User: The target is the archaeal large ribosomal subunit protein eL20.

Target sequence: MGVKGDKMKVYRIAGLYSPKGKKWYKFSKDVVADDESAAIEKVYSIIGSKYGIKRRLVDIKAIQEIKPEESNDPMVKYLTSGGNE

Starting antibody Fv, numbered sequentially along each chain: VH: EVQLQESGPSLVKPSQTLSLTCSVTGDSDTDFRWSWIRKFPGNKLEYMGYILGDGSTNYHPSLKSRISITRDTSKNQYYLQLNSVTTEDTATYYCARLQDGYWGQGTSVTVSS VL: DIVLTQSPATLSVTPGDSVSLSCRASQSVEMVLHWYQQKSHESPRLLIKYGTMRESGIPSRFSGSGSGTDFTLSINSVETEDFGMYFCQQSNFSSDTFGGGTKLEIK

Predicted complex (target, then binder):
Amino acid sequence: MGVKGDKMKVYRIAGLYSPKGKKWYKFSKDVVADDESAAIEKVYSIIGSKYGIKRRLVDIKAIQEIKPEESNDPMVKYLTSGGNE
Amino acid sequence: EVQLQESGPSLVKPSQTLSLTCSVTGDSDTDFRWSWIRKFPGNKLEYMGYILGDGSTNYHPSLKSRISITRDTSKNQYYLQLNSVTTEDTATYYCARLQDGYWGQGTSVTVSS
Amino acid sequence: DIVLTQSPATLSVTPGDSVSLSCRASQSVEMVLHWYQQKSHESPRLLIKYGTMRESGIPSRFSGSGSGTDFTLSINSVETEDFGMYFCQQSNFSSDTFGGGTKLEIK
Repeated sequence: MGVKGDKMKVYRIAGLYSPKGKKWYKFSKDVVADDESAAIEKVYSIIGSKYGIKRRLVDIKAIQEIKPEESNDPMVKYLTSGGNE
Repeated sequence: EVQLQESGPSLVKPSQTLSLTCSVTGDSDTDFRWSWIRKFPGNKLEYMGYILGDGSTNYHPSLKSRISITRDTSKNQYYLQLNSVTTEDTATYYCARLQDGYWGQGTSVTVSS
Repeated sequence: DIVLTQSPATLSVTPGDSVSLSCRASQSVEMVLHWYQQKSHESPRLLIKYGTMRESGIPSRFSGSGSGTDFTLSINSVETEDFGMYFCQQSNFSSDTFGGGTKLEIK
């Protein structure tokens, strides 16, 4: 785990994205990050890489810190269970 | 550089329909949320609604019964219709691409008999 | 509908002062709150996205903080070019709303 007093935070970020088309789709993604800004940047990278990508085609609508056990994302489960060092 | 410009009448009589045009230059990409916002006397802003690239719309609940937002992609133009106006609709009207903070210059509309 | 209440309505300061502008939401908007500046005869200018993320070209004297229902825009050492209206805005899946604004004016 991290240093004393530090805990890995988990953020659930939801919004809309358009994969270079006429339609906008909902998304929800859980990420481990130090703060909200870092979480937002991770989501832009993840969603953006899906189609090569412009940040302006991702529209974030909700950012919520959640407990690690509330996430079913495998990477979140791995990172928050002490898989990092 | 993206530019948005509102145009339309500056004076509309009560009970008539207000019709405004937003002309967009500097970007032909229509895959944004194109919004209409108005500023009342006293500097209060009100979101009115938006239209997406596929033509679908979202309207403020207080305006649903009398607002229509449409577009013409071949002209890169977006249109606002507000039916049955009253003097309370007197405002400066803006079109905007809120996702990246581009706004038109605004057009002042007075509703008066 | 989410109501955003800005306070104070007017804030009179001398250049060089540091100020804080408040935006309170009637229910949680989490971090999805944005700040705009509007000067006389100009369009609104986006300053801060998602509570804290300063837009490109915005001076570092502008900063945002808060989450949930209480948000603050801070201006460290106000400059003469900063006078004007400041609005907060939220955008969730259901609606977009603006606050009533704070007028920043010279004392």

Reply: Every structure and outcome here is a computed prediction, not a laboratory measurement.

User: What does heavy Q99L do?

Reply: It ranks worse than the starting design. In CDR-H3, the glutamine rests against target W24 and hydrogen-bonds to the backbone of target R56. Leucine's side chain cannot make that bond, which may be why the variant has no reliable pose.

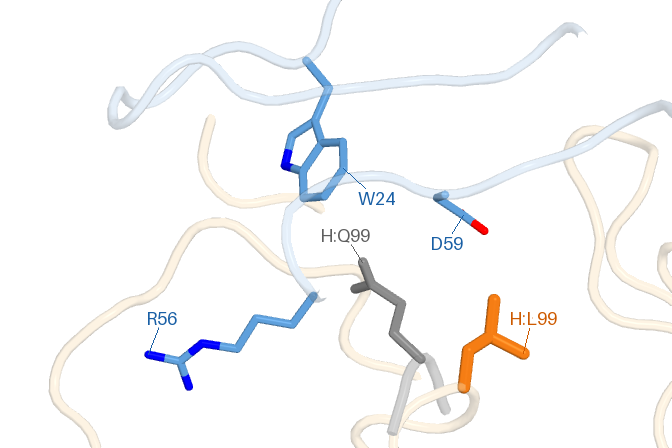
Heavy Q99L is overlaid on the parent's pose near target W24, R56 and D59, with the old side chain gray, the new one orange and target residues blue. In every panel, a dashed line is a polar contact in that particular model; only those that persist from model to model count as bonds in the text.

User: And light V32L, in CDR-L1?

Reply: Predicted affinity falls. The valine lies against target K61, A62 and I63. The longer leucine may crowd this stretch, though its placement is too uncertain to tell.

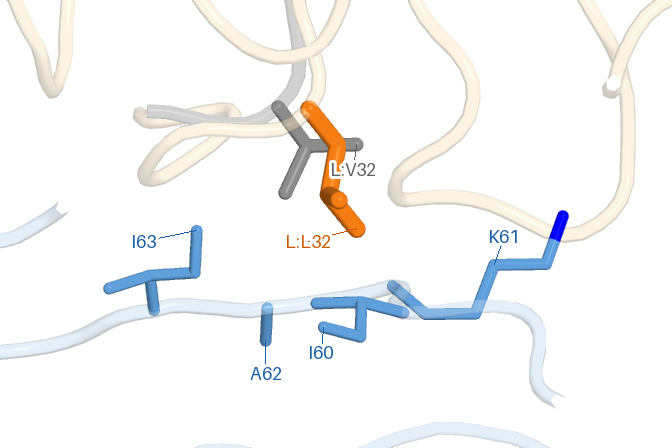
Light V32L is overlaid on the parent's pose beside target I60 to I63.

User: What about light N92T?

Reply: This variant ranks better and becomes the parent. Either side chain at this CDR-L3 position only grazes target K61, and neighboring light F93 loses contact with target L16 and K26. The contacts do not explain the gain.

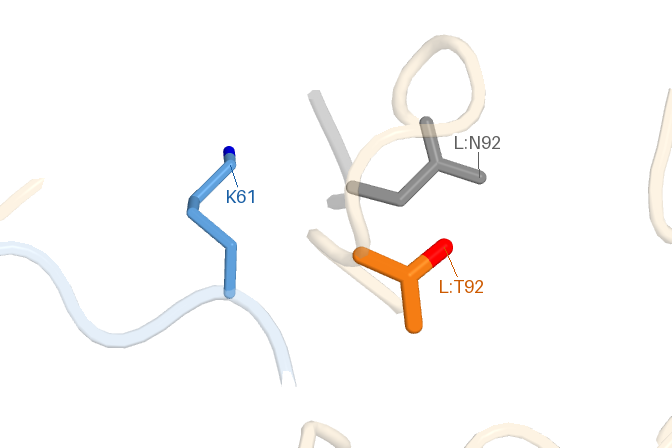
Light N92T is shown with target K61.

User: How does heavy D27W fare?

Reply: The modelled interaction gets far weaker. The CDR-H1 aspartate forms a salt bridge with target R56. Tryptophan removes the charge and adds bulk, either of which could account for the lack of a dependable pose.

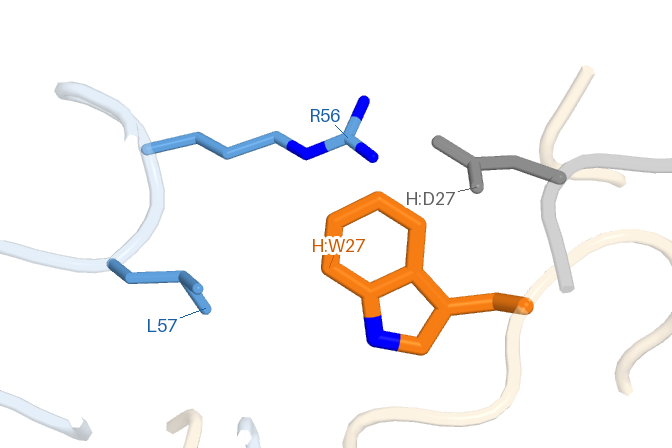
Heavy D27W is superimposed on the parent near target R56 and L57.

User: What happens with light F93L?

Reply: Predicted affinity falls sharply. The CDR-L3 phenylalanine covers target A14, G15, K61 and A62, whereas the leucine cannot be placed with confidence. A flat ring probably suits this patch of mostly small residues better than a branched chain.

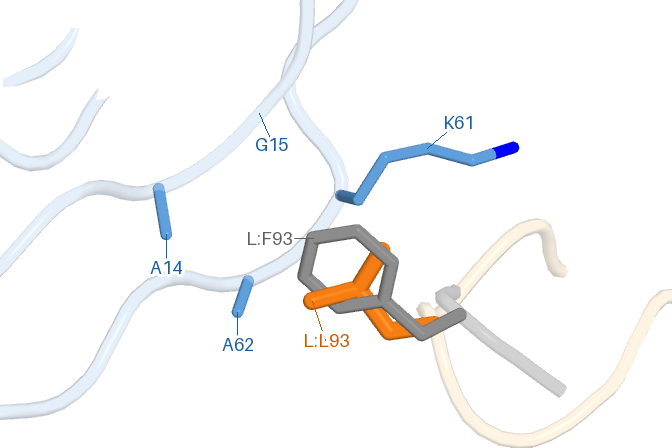
Light F93L appears with target A14, G15, K61 and A62.

User: And heavy D31L, in CDR-H1?

Reply: It ranks far worse, with no clear binding arrangement. The aspartate touches target G21, in a loop rich in lysines. That positive, polar setting plausibly favors an acid over a hydrophobic side chain.

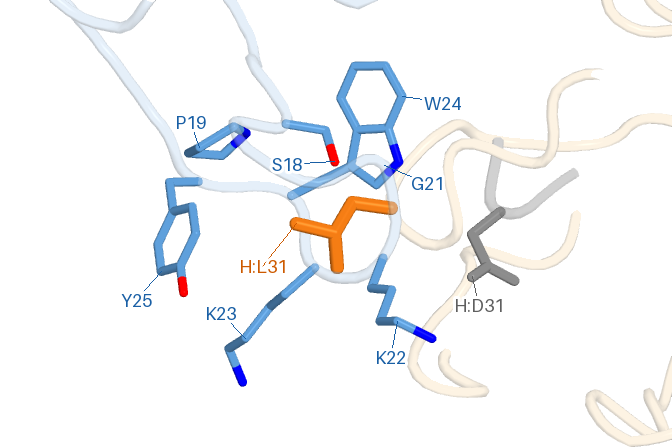
Heavy D31L is overlaid on the parent's pose near target G21, K22, K23 and W24.

User: What about heavy D31I?

Reply: The modelled interaction is again much weaker, and the pose uncertain. Isoleucine branches differently from leucine but fares similarly, suggesting that the problem is losing the aspartate beside target G21.

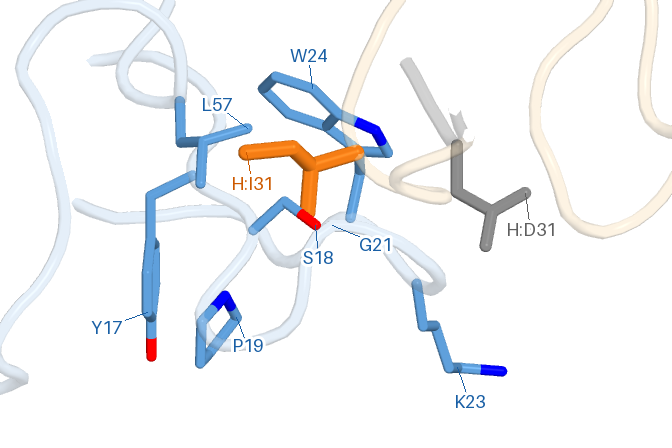
Heavy D31I is superimposed on the parent near target P19, G21, K23 and W24.

User: How does light V32L do now that the parent carries light N92T?

Reply: It ranks far below this parent. Here the valine contacts target K61 and I63, and leucine once more yields no trustworthy pose. The site seems to prefer the smaller side chain in both backgrounds.

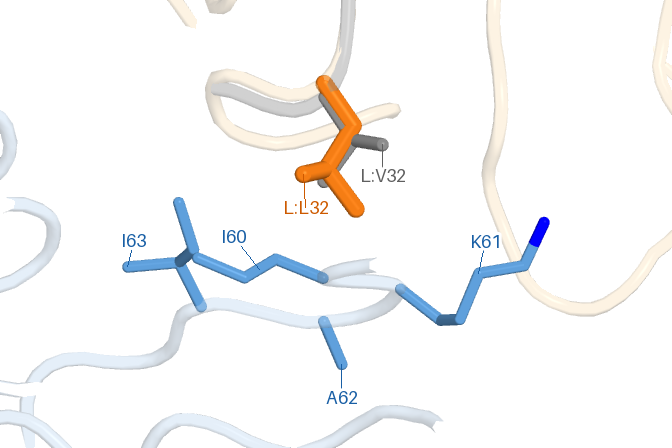
Light V32L is shown beside target I60 to I63.

User: And heavy Q99L on this parent?

Reply: Predicted affinity rises, making light N92T + heavy Q99L the parent. Going into this replacement, the glutamine lies against target W24 and D59 without its earlier bond to target R56. Leucine keeps both contacts, although light T52 loses a hydrogen bond to target S37. With no bond of its own to give up, the position may now benefit from a hydrophobic side chain beside the tryptophan ring.

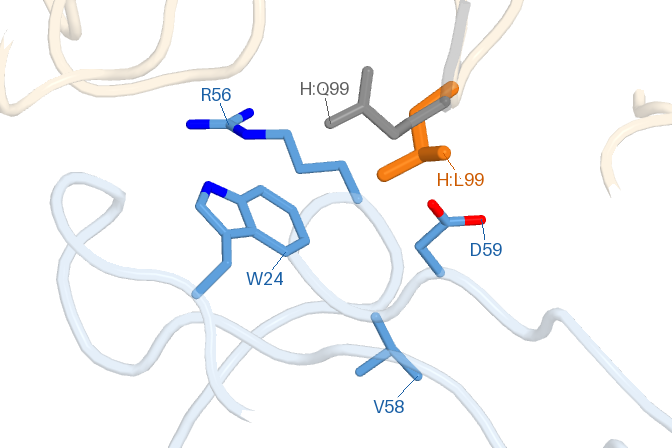
Heavy Q99L appears with target W24, R56, V58 and D59.

User: What does heavy G53L do?

Reply: The modelled interaction weakens greatly. This CDR-H2 glycine just brushes target G21 and K22, and the variant has no settled pose. Leucine may not fit, or the loop may need a backbone shape that glycine adopts more easily.

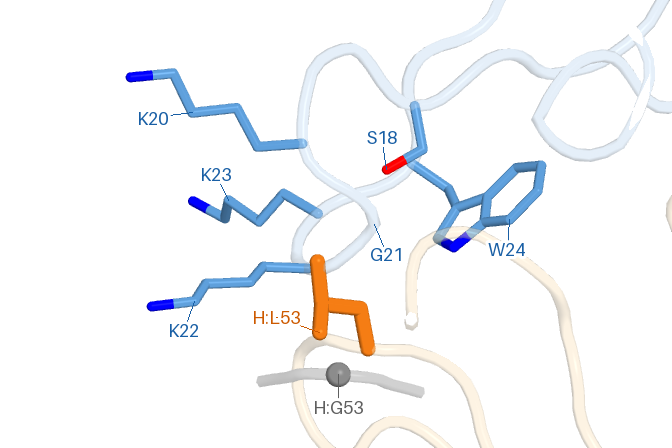
Heavy G53L is overlaid on the parent's pose beside target K20 to W24.

User: How about light E30L?

Reply: It ranks worse. The CDR-L1 glutamate touches target I63 and hydrogen-bonds to its backbone. Leucine instead contacts target A62 and Q64, bonding to I63 through its own backbone. Elsewhere, light Y50 and F93 gain contacts, while light V32 loses target I63 and light M53 loses target E41. The missing polar side chain may be the cost, but these shifts blur the cause.

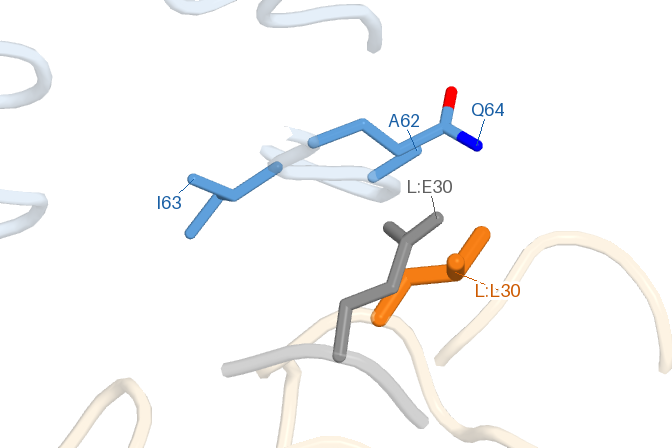
Light E30L is shown with target A62, I63 and Q64.

User: And heavy D54N, in CDR-H2?

Reply: Predicted affinity drops steeply. The aspartate sits against target K22, and their backbones share a hydrogen bond. Asparagine is similar in size and could in principle keep that bond, yet gives no reliable pose, which suggests the negative charge matters.

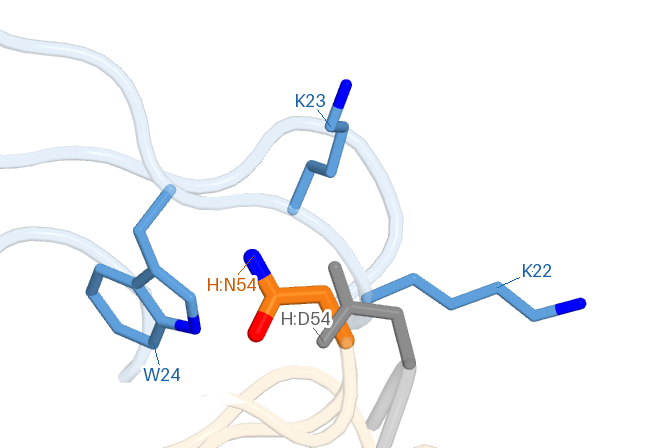
Heavy D54N is superimposed on the parent near target K22, K23 and W24.

User: What comes of heavy D27F?

Reply: The variant ranks far worse, and its placement is unclear. Phenylalanine, like tryptophan, offers a ring that apparently cannot substitute for the salt bridge to target R56.

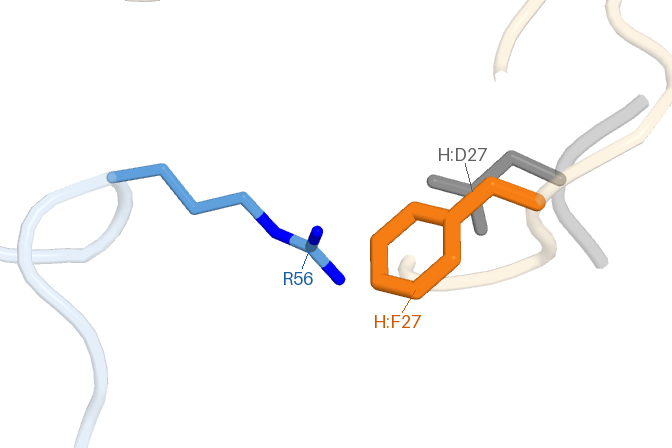
Heavy D27F is overlaid on the parent's pose beside target R56.

User: And heavy D27I?

Reply: Here too the modelled interaction is far weaker, with no firm pose. Aromatic or aliphatic, every replacement at this position removes the acid facing target R56, the likeliest shared cause.

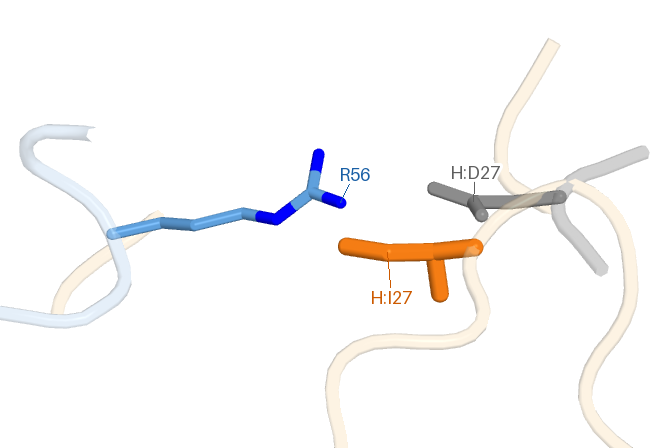
Heavy D27I is superimposed on the parent beside target R56.

User: What about heavy D54G?

Reply: Predicted affinity falls a long way. Glycine removes the side chain beside target K22, and the binding geometry becomes uncertain. Added flexibility may contribute, but lost charge would explain both this result and the asparagine one.

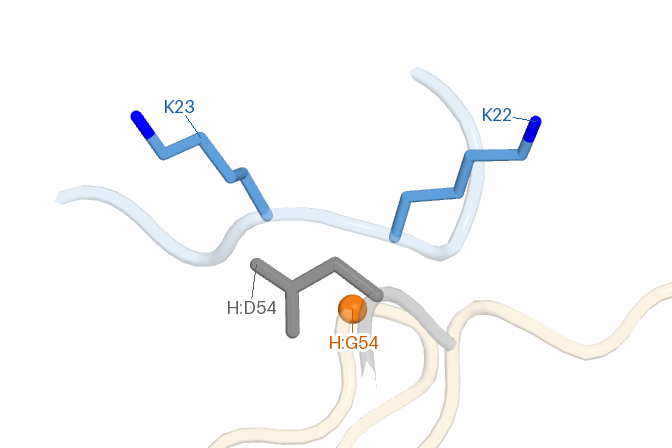
Heavy D54G is overlaid on the parent's pose near target K22 and K23.

User: How does light E30S fare?

Reply: The modelled interaction gets stronger, and this variant becomes the parent. Serine keeps both the contact with target I63 and the hydrogen bond to its backbone. Light T92 gains a backbone hydrogen bond to target K61, while light V32 loses touch with target I63. Unlike leucine, serine preserves the polar link, and its small size may let the nearby loops settle.

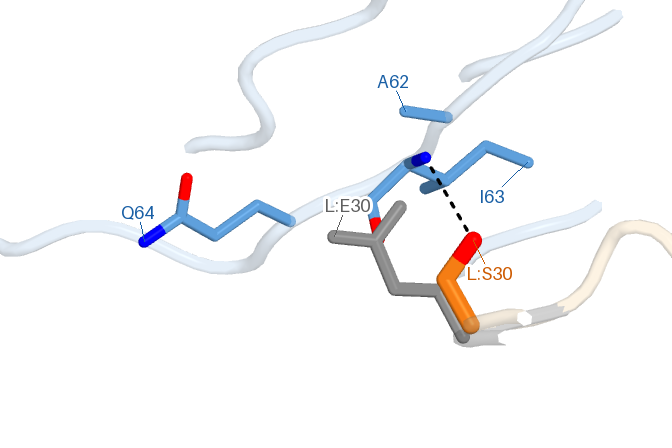
Light E30S appears with target A62, I63 and Q64.

User: And heavy R33K?

Reply: The ranking is essentially unchanged, so the parent keeps its arginine. Both CDR-H1 side chains form a salt bridge with target D59 while sitting near the like charge of target K61. Heavy D29 loses its salt bridge to target R56, without evident net cost.

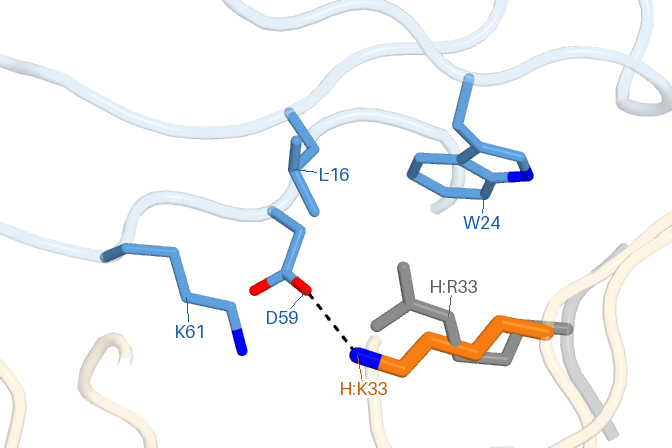
Heavy R33K is shown with target L16, W24, D59 and K61.

User: Which design ranks best overall?

Reply: Light N92T + heavy Q99L + light E30S, which ranks far better than the start. Its interface is predicted with moderate confidence.

Its sequence is: VH: EVQLQESGPSLVKPSQTLSLTCSVTGDSDTDFRWSWIRKFPGNKLEYMGYILGDGSTNYHPSLKSRISITRDTSKNQYYLQLNSVTTEDTATYYCARLLDGYWGQGTSVTVSS VL: DIVLTQSPATLSVTPGDSVSLSCRASQSVSMVLHWYQQKSHESPRLLIKYGTMRESGIPSRFSGSGSGTDFTLSINSVETEDFGMYFCQQSTFSSDTFGGGTKLEIK

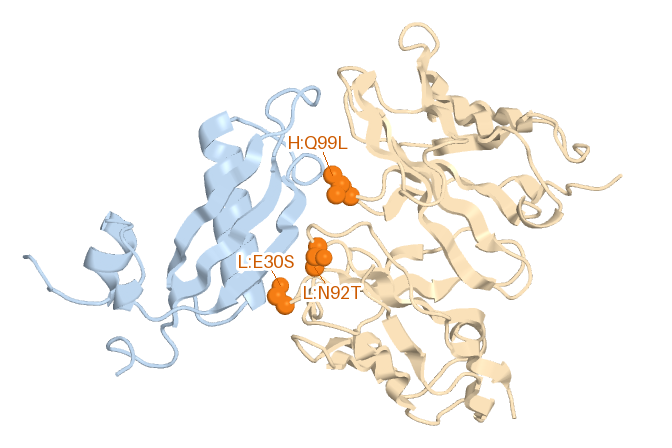
The whole final complex shows the target in pale blue, the binder in pale orange and the side chains that differ from the start as orange spheres.

User: What does this target want from a binder?

Reply: The predictions favor heavy-chain acids facing the target's basic loops. In the final design, heavy D29 pairs with target K54 and R56, heavy D31 pairs with target K22, and heavy D54 rests against that lysine. Heavy D27 also looks worth keeping, although its salt bridge is absent from the final model. Opposite target D59, either arginine or lysine serves at heavy 33.

Along target K61 to I63, they favor a small polar serine at light 30, compact valine at light 32, threonine at light 92 and an aromatic ring at light 93. Leucine at heavy 99 sits against target W24, but helps only once light N92T is present.

They argue against making heavy D27 or D31 hydrophobic, neutralizing heavy D54, and putting leucine at heavy 53 or light 30, 32 or 93.